# Mutating an antibody Fv against ribosomal protein uS19

The target is small ribosomal subunit protein uS19 from Leptospira biflexa serovar Patoc.

Target sequence: MARSLKKGPFIDDHLMKKITKLNSEGKKTPFKSWSRRSTIYPDMIGHTVMIHNGKAFVPVYVNENMIGHKLGEFAPTRTFKGHGGDKKVAKK

Starting Fv, numbered sequentially along each chain: VH: EVQLVQSGAEVKKPGSSVKVSCKASGGTDEDYEDSWVRQAPGQGLEWMGVINAEYGADNYAQKFQGRVTITADESTSTAYMELSSLRSEDTAVYYCARELLTEDHLEYWGQGTLVTVSS VL: NFMLTQPHSVSESPGKTVTISCTRSSGKIGLFEVQWYQQRPGSAPTTVIYEDKKRPSGVPDRFSGSIDSSSNSASLTISGLKTEDEADYYCQSYDGSVYDLVFGGGTKLTVL

All structures and changes in binding described here are computed predictions, not measurements.

1. Light-chain Y99D replaces a CDR-L3 tyrosine that lies against target F31, K32, M50 and F57. The mutation is predicted to impair binding severely, and the model cannot place the antibody reliably. A carboxylate probably suits this largely nonpolar patch poorly.

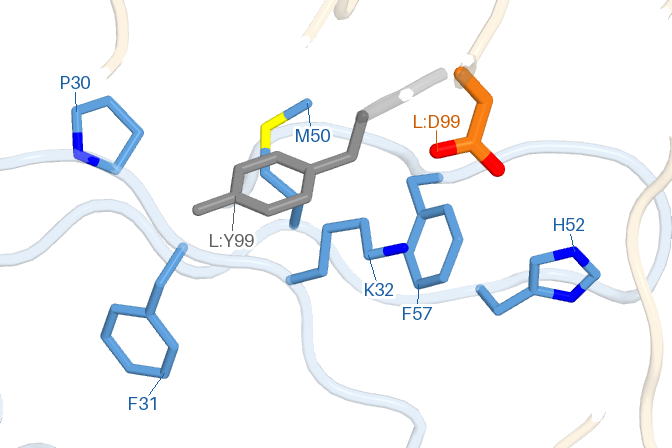
Light-chain Y99D, with the old side chain gray, the new one orange, and target residues including F31, K32, M50 and F57 blue. These views use one predicted model apiece and draw its polar contacts as dashes; the description keeps to bonds found in a majority of the models.

2. Heavy-chain A57S adds a hydroxyl to a CDR-H2 alanine resting on target W34. It is predicted to be strongly deleterious, leaving no dependable pose. In the starting arrangement, there may be little room for a larger, polar group beside the indole.

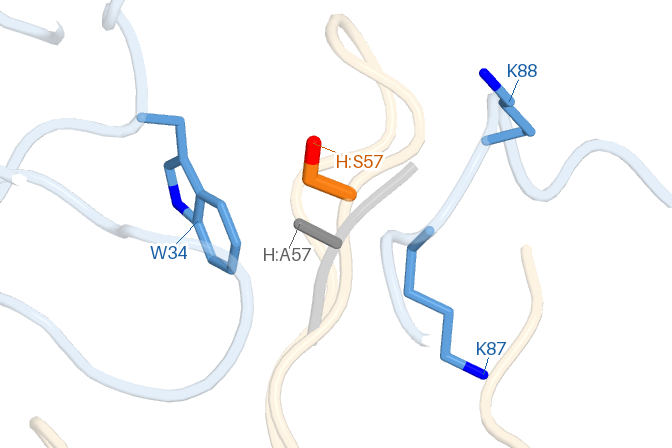
Heavy-chain A57S with target W34, K87 and K88.

3. Heavy-chain E33A + Y55F accompany light-chain Y99G, which deletes that ring. E33, in CDR-H1, pairs with target K32 and hydrogen-bonds to W34; Y55, in CDR-H2, hydrogen-bonds to target D12 and H14. The combination is predicted to be neutral and is not kept. Those bonds vanish, but new contacts with target G85, K88 and K91 may compensate.

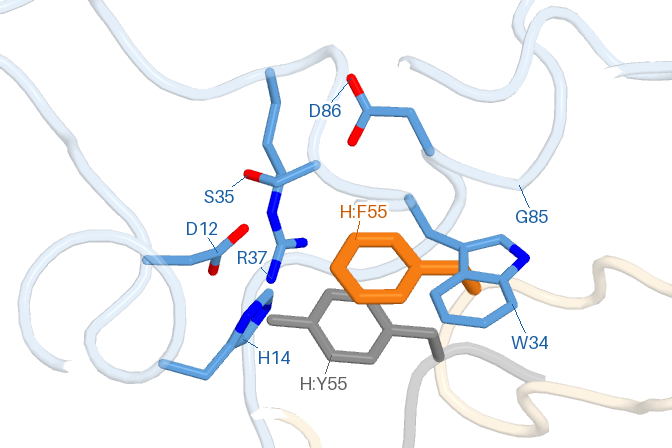
Heavy-chain Y55F with target D12, H14, W34 and G85.

4. Light-chain V98L enlarges a CDR-L3 residue that grazes target F57. Predicted binding is essentially unchanged, so valine stays. Leucine makes equally little contact, suggesting a peripheral position.

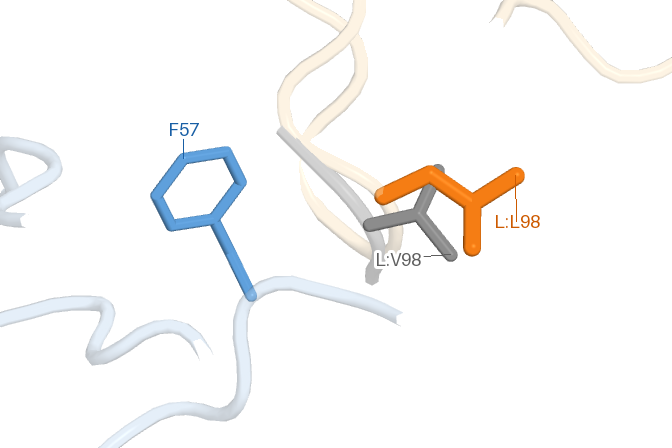
Light-chain V98L with target F57.

5. Heavy-chain E33L + E99Q + D104E alters the partner of target K32 and two CDR-H3 acids: E99 brushes target K32, and D104 pairs with target K18. By the model, this mutant is far less likely to bind, and its placement is uncertain. Removing two negative charges near a lysine may contribute, but no mutation is isolated.

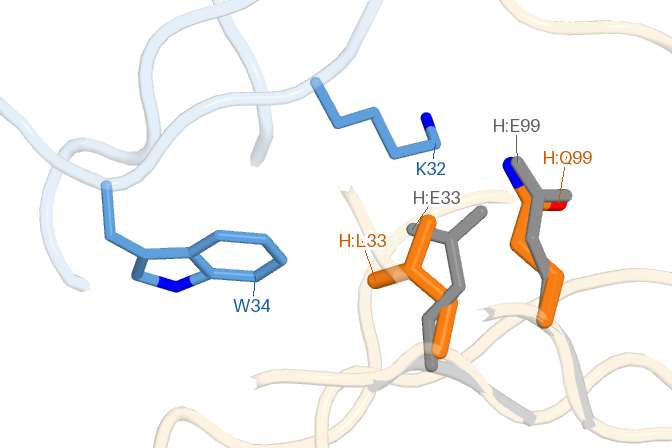
Heavy-chain E33L + E99Q with target K32 and W34, the old binder overlaid on the new pose.

6. Heavy-chain N52I + G56F + N59M makes CDR-H2 more hydrophobic. N52 contacts target W34, G56 skims target K88, and N59 hydrogen-bonds to target H52 and touches F57. The set is predicted to impair binding greatly. No reliable complex emerges, perhaps because the loop cannot accommodate the added bulk.

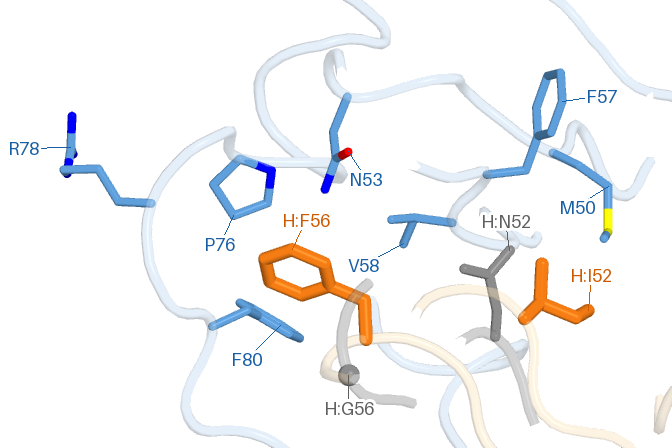
Heavy-chain N52I + G56F with target M50, F57 and R78, the old binder overlaid on the new pose.

7. Heavy-chain N52P + A57S changes two neighbours of target W34, while light-chain E33F removes a CDR-L1 salt bridge to target K27. The mutant is predicted to be neutral and is set aside. The phenylalanine meets target L22, K27 and T29 in a different pose, which may explain why the serine, now without steady contact, is tolerated.

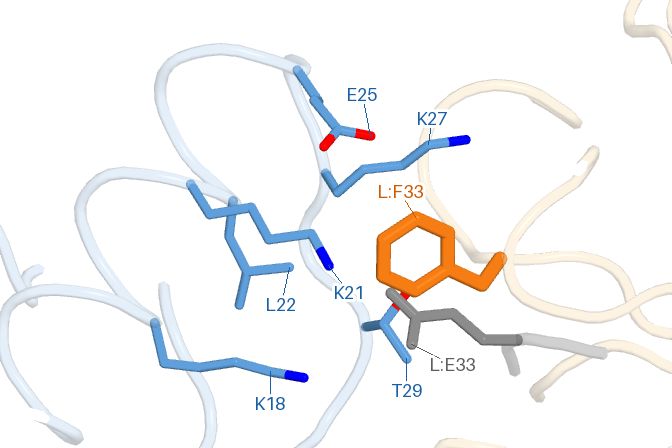
Light-chain E33F with target L22, K27 and T29.

8. Heavy-chain E33D shortens the acid facing target K32, and light-chain E33V + Y99I replaces the partner of target K27 and the tyrosine on the nonpolar patch. Together they are predicted to improve binding, and this becomes the working design. Aspartate retains the bonds to target K32 and W34, valine grazes T29, and isoleucine contacts K32 and M50. Contacts are mostly lost, so they do not explain the gain.

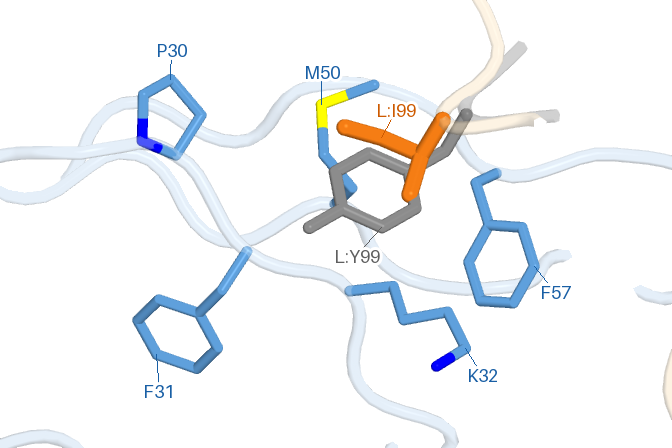
Light-chain Y99I with target F31, K32, M50 and F57.

9. Heavy-chain E54D + D58N joins light-chain I99K. E54 has no lasting contact, D58 makes a backbone hydrogen bond to target H52, and I99 rests on target K32 and M50. The mutant is predicted to be strongly deleterious, with no trustworthy pose. Repulsion between the new lysine and target K32 is one plausible cause.

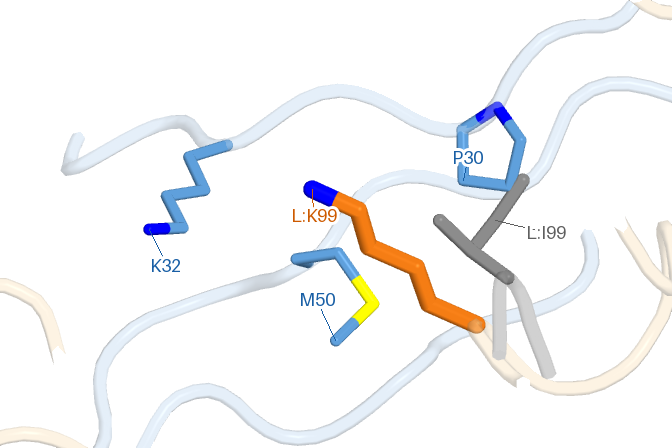
Light-chain I99K with target P30, K32 and M50, the old binder overlaid on the new pose.

10. Light-chain I99F puts a ring where isoleucine meets target K32 and M50. It is predicted to be beneficial and enters the working design. Phenylalanine also reaches target P30 and F31, while heavy-chain E99 gains a salt bridge to target K32. A flat, nonpolar ring seems to cover this patch better than a branched chain.

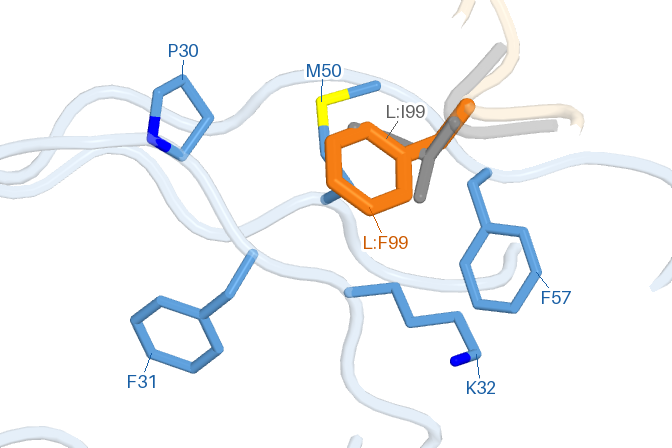
Light-chain I99F with target P30, F31, K32 and M50.

11. Light-chain E51Q neutralizes a CDR-L2 glutamate that pairs with target K18 and K21 but lies near E25. It is predicted to impair binding. Glutamine hardly engages any of the three, suggesting that attraction to the lysines outweighs repulsion from the acid.

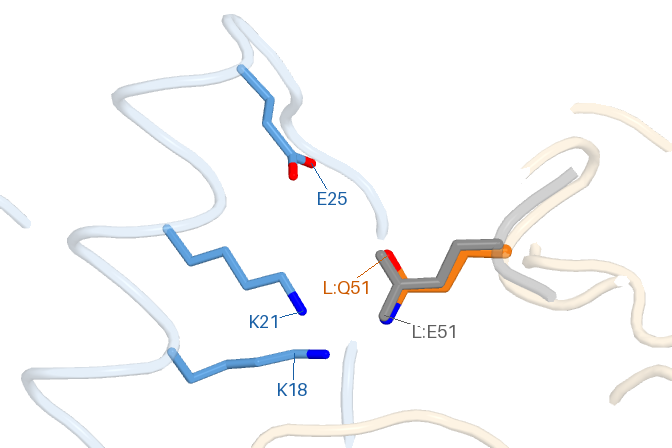
Light-chain E51Q with target K18, K21 and E25.

12. Heavy-chain N59L removes the amide bonded to target H52; light-chain K54I + F99Y removes a salt bridge to target E25 and hydroxylates the ring on the nonpolar patch. By the model, this mutant is less likely to bind. Tyrosine trades target P30 for F57, and heavy-chain E103 loses its bridge to target K21. The lost polar contacts may share responsibility.

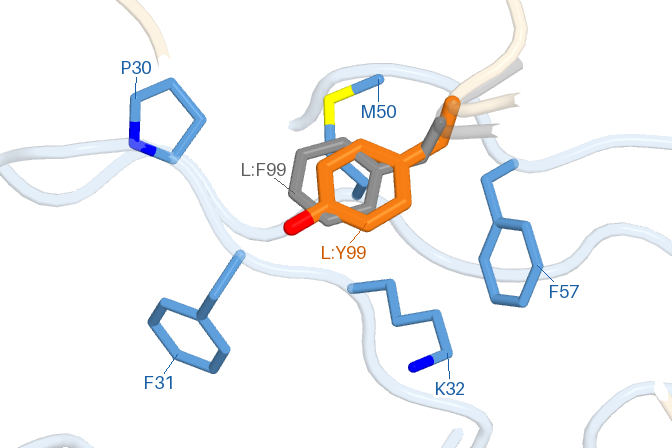
Light-chain F99Y with target P30, F31, M50 and F57.

13. Heavy-chain A57G + D58T alters residues touching target W34 and H52, and light-chain V33D places an acid against target T29. The predicted effect is neutral, and the working design stands. Threonine keeps the backbone bond and aspartate pairs with target K27, but heavy-chain N59 releases target H52, possibly offsetting any gain.

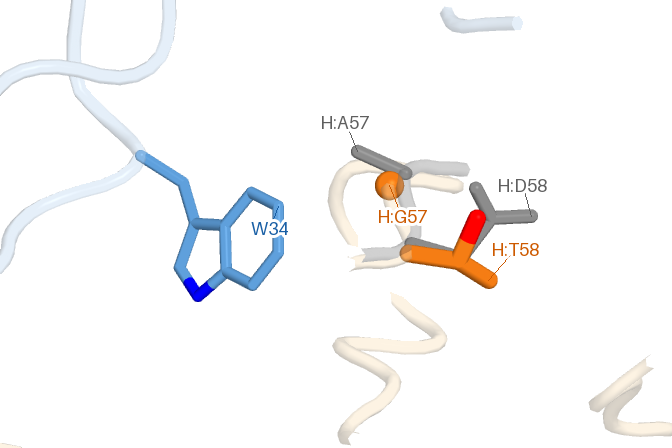
Heavy-chain A57G + D58T with target W34.

14. Light-chain V98T introduces a hydroxyl at the fringe of target F57. It is predicted to be neutral and is not adopted. Threonine's contact is just as faint, again consistent with an edge position.

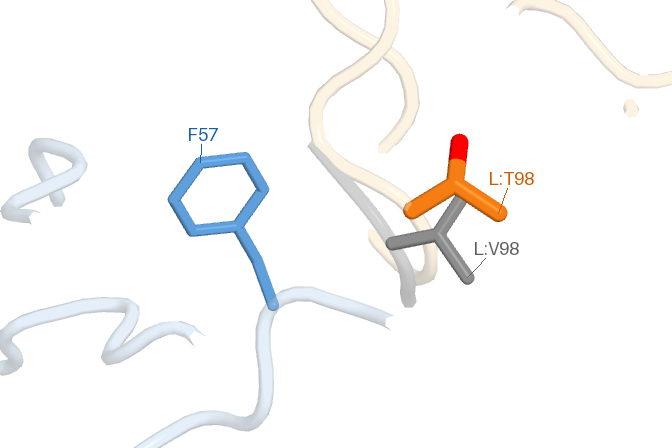
Light-chain V98T with target F57.

15. Heavy-chain A57G + D58T, beside target W34 and H52, now comes with light-chain L101S, at a CDR-L3 position lacking steady target contact. The mutant is predicted to be deleterious. Serine also stays clear of the target, yet heavy-chain E99 loses its bridge to target K32. The leucine may support the binding loops indirectly.

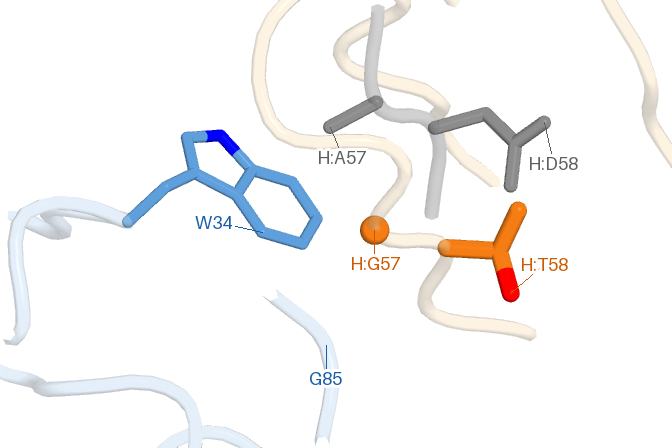
Heavy-chain A57G + D58T with target W34 and G85.

16. Heavy-chain A57G + D58T is combined with light-chain V98T, changing neighbours of target W34, H52 and F57. This is predicted to improve binding slightly and becomes the working design. Glycine only brushes target W34, the backbone bond to H52 persists, and light-chain E51 loses its bridge to target K18. These contacts leave the small gain unexplained.

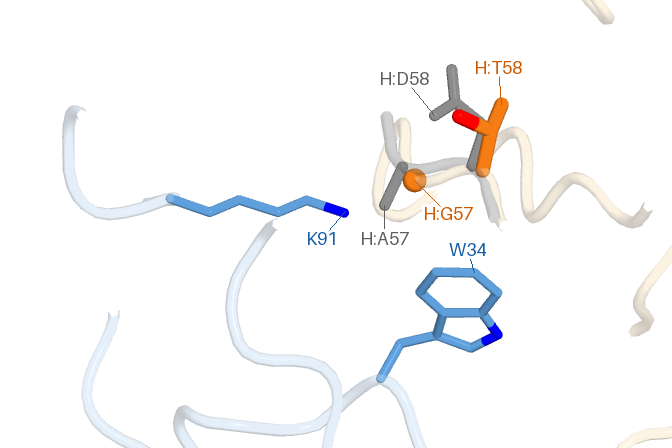
Heavy-chain A57G + D58T with target W34 and K91.

17. Heavy-chain Y55I removes a tyrosine that hydrogen-bonds to target D12 and H14 and lies against W34 and S35. The mutation is predicted to be neutral, and tyrosine is retained. Isoleucine merely skims target W34, so the tyrosine's bonds may add little over bonds to water, or gains at target K18 may compensate.

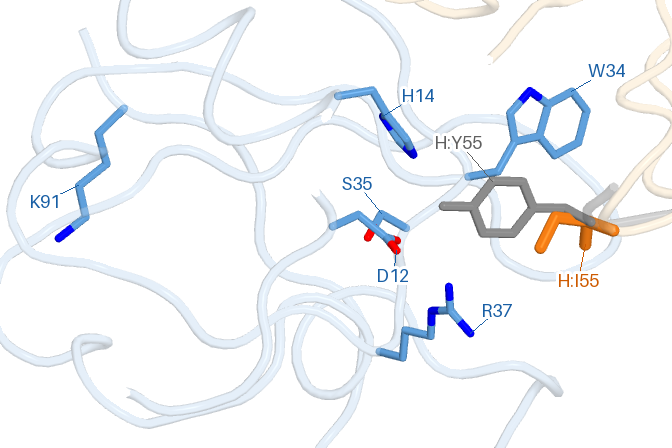
Heavy-chain Y55I with target D12, H14, W34 and S35.

18. Heavy-chain D33E + T58D + D104T restores two starting residues, facing target K32 and H52, and removes the acid paired with target K18. The model finds this mutant much less likely to bind and gives no dependable pose. Because both restored residues are tolerated in the starting design, suspicion falls on D104T, although it is not tested alone.

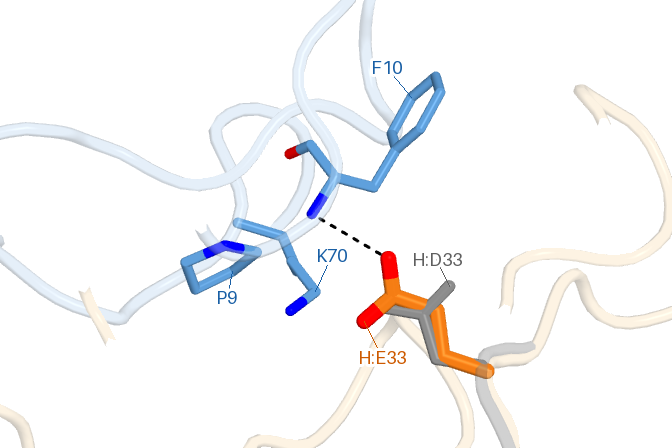
Heavy-chain D33E with target P9, F10 and K70, the old binder overlaid on the new pose.

The best design overall is mutant 16, carrying heavy-chain E33D + A57G + D58T and light-chain E33V + V98T + Y99F. It is predicted to bind far better than the starting Fv, with a confidently modelled interface.

Final Fv: VH: EVQLVQSGAEVKKPGSSVKVSCKASGGTDEDYDDSWVRQAPGQGLEWMGVINAEYGGTNYAQKFQGRVTITADESTSTAYMELSSLRSEDTAVYYCARELLTEDHLEYWGQGTLVTVSS VL: NFMLTQPHSVSESPGKTVTISCTRSSGKIGLFVVQWYQQRPGSAPTTVIYEDKKRPSGVPDRFSGSIDSSSNSASLTISGLKTEDEADYYCQSYDGSTFDLVFGGGTKLTVL

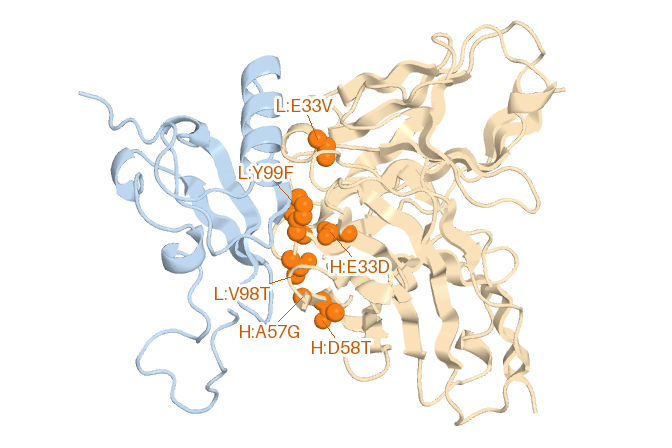
The final complex, with the target pale blue, the binder pale orange and the mutated side chains as orange spheres.

Against this target, the predictions favor a nonpolar contact supported by acids facing lysines. The clearest choice is phenylalanine over isoleucine at light-chain 99, covering target P30, F31, K32 and M50. Heavy-chain D33 and E99 pair with target K32, heavy-chain D104 with target K18, and heavy-chain E103 and light-chain E51 with target K21; of these acids, only E51 is tested alone. Heavy-chain D33, V50, N52 and Y55 surround target W34, where alanine or glycine suits heavy-chain 57. Heavy-chain 55 and light-chain 33 and 98 appear more permissive.

The predictions disfavor charge at light-chain 99, neutralizing light-chain E51, and serine at heavy-chain 57 in this pose. On the weaker evidence of combined mutations, they also argue against adding bulky hydrophobic residues to CDR-H2, altering heavy-chain D104 or replacing light-chain L101 with serine.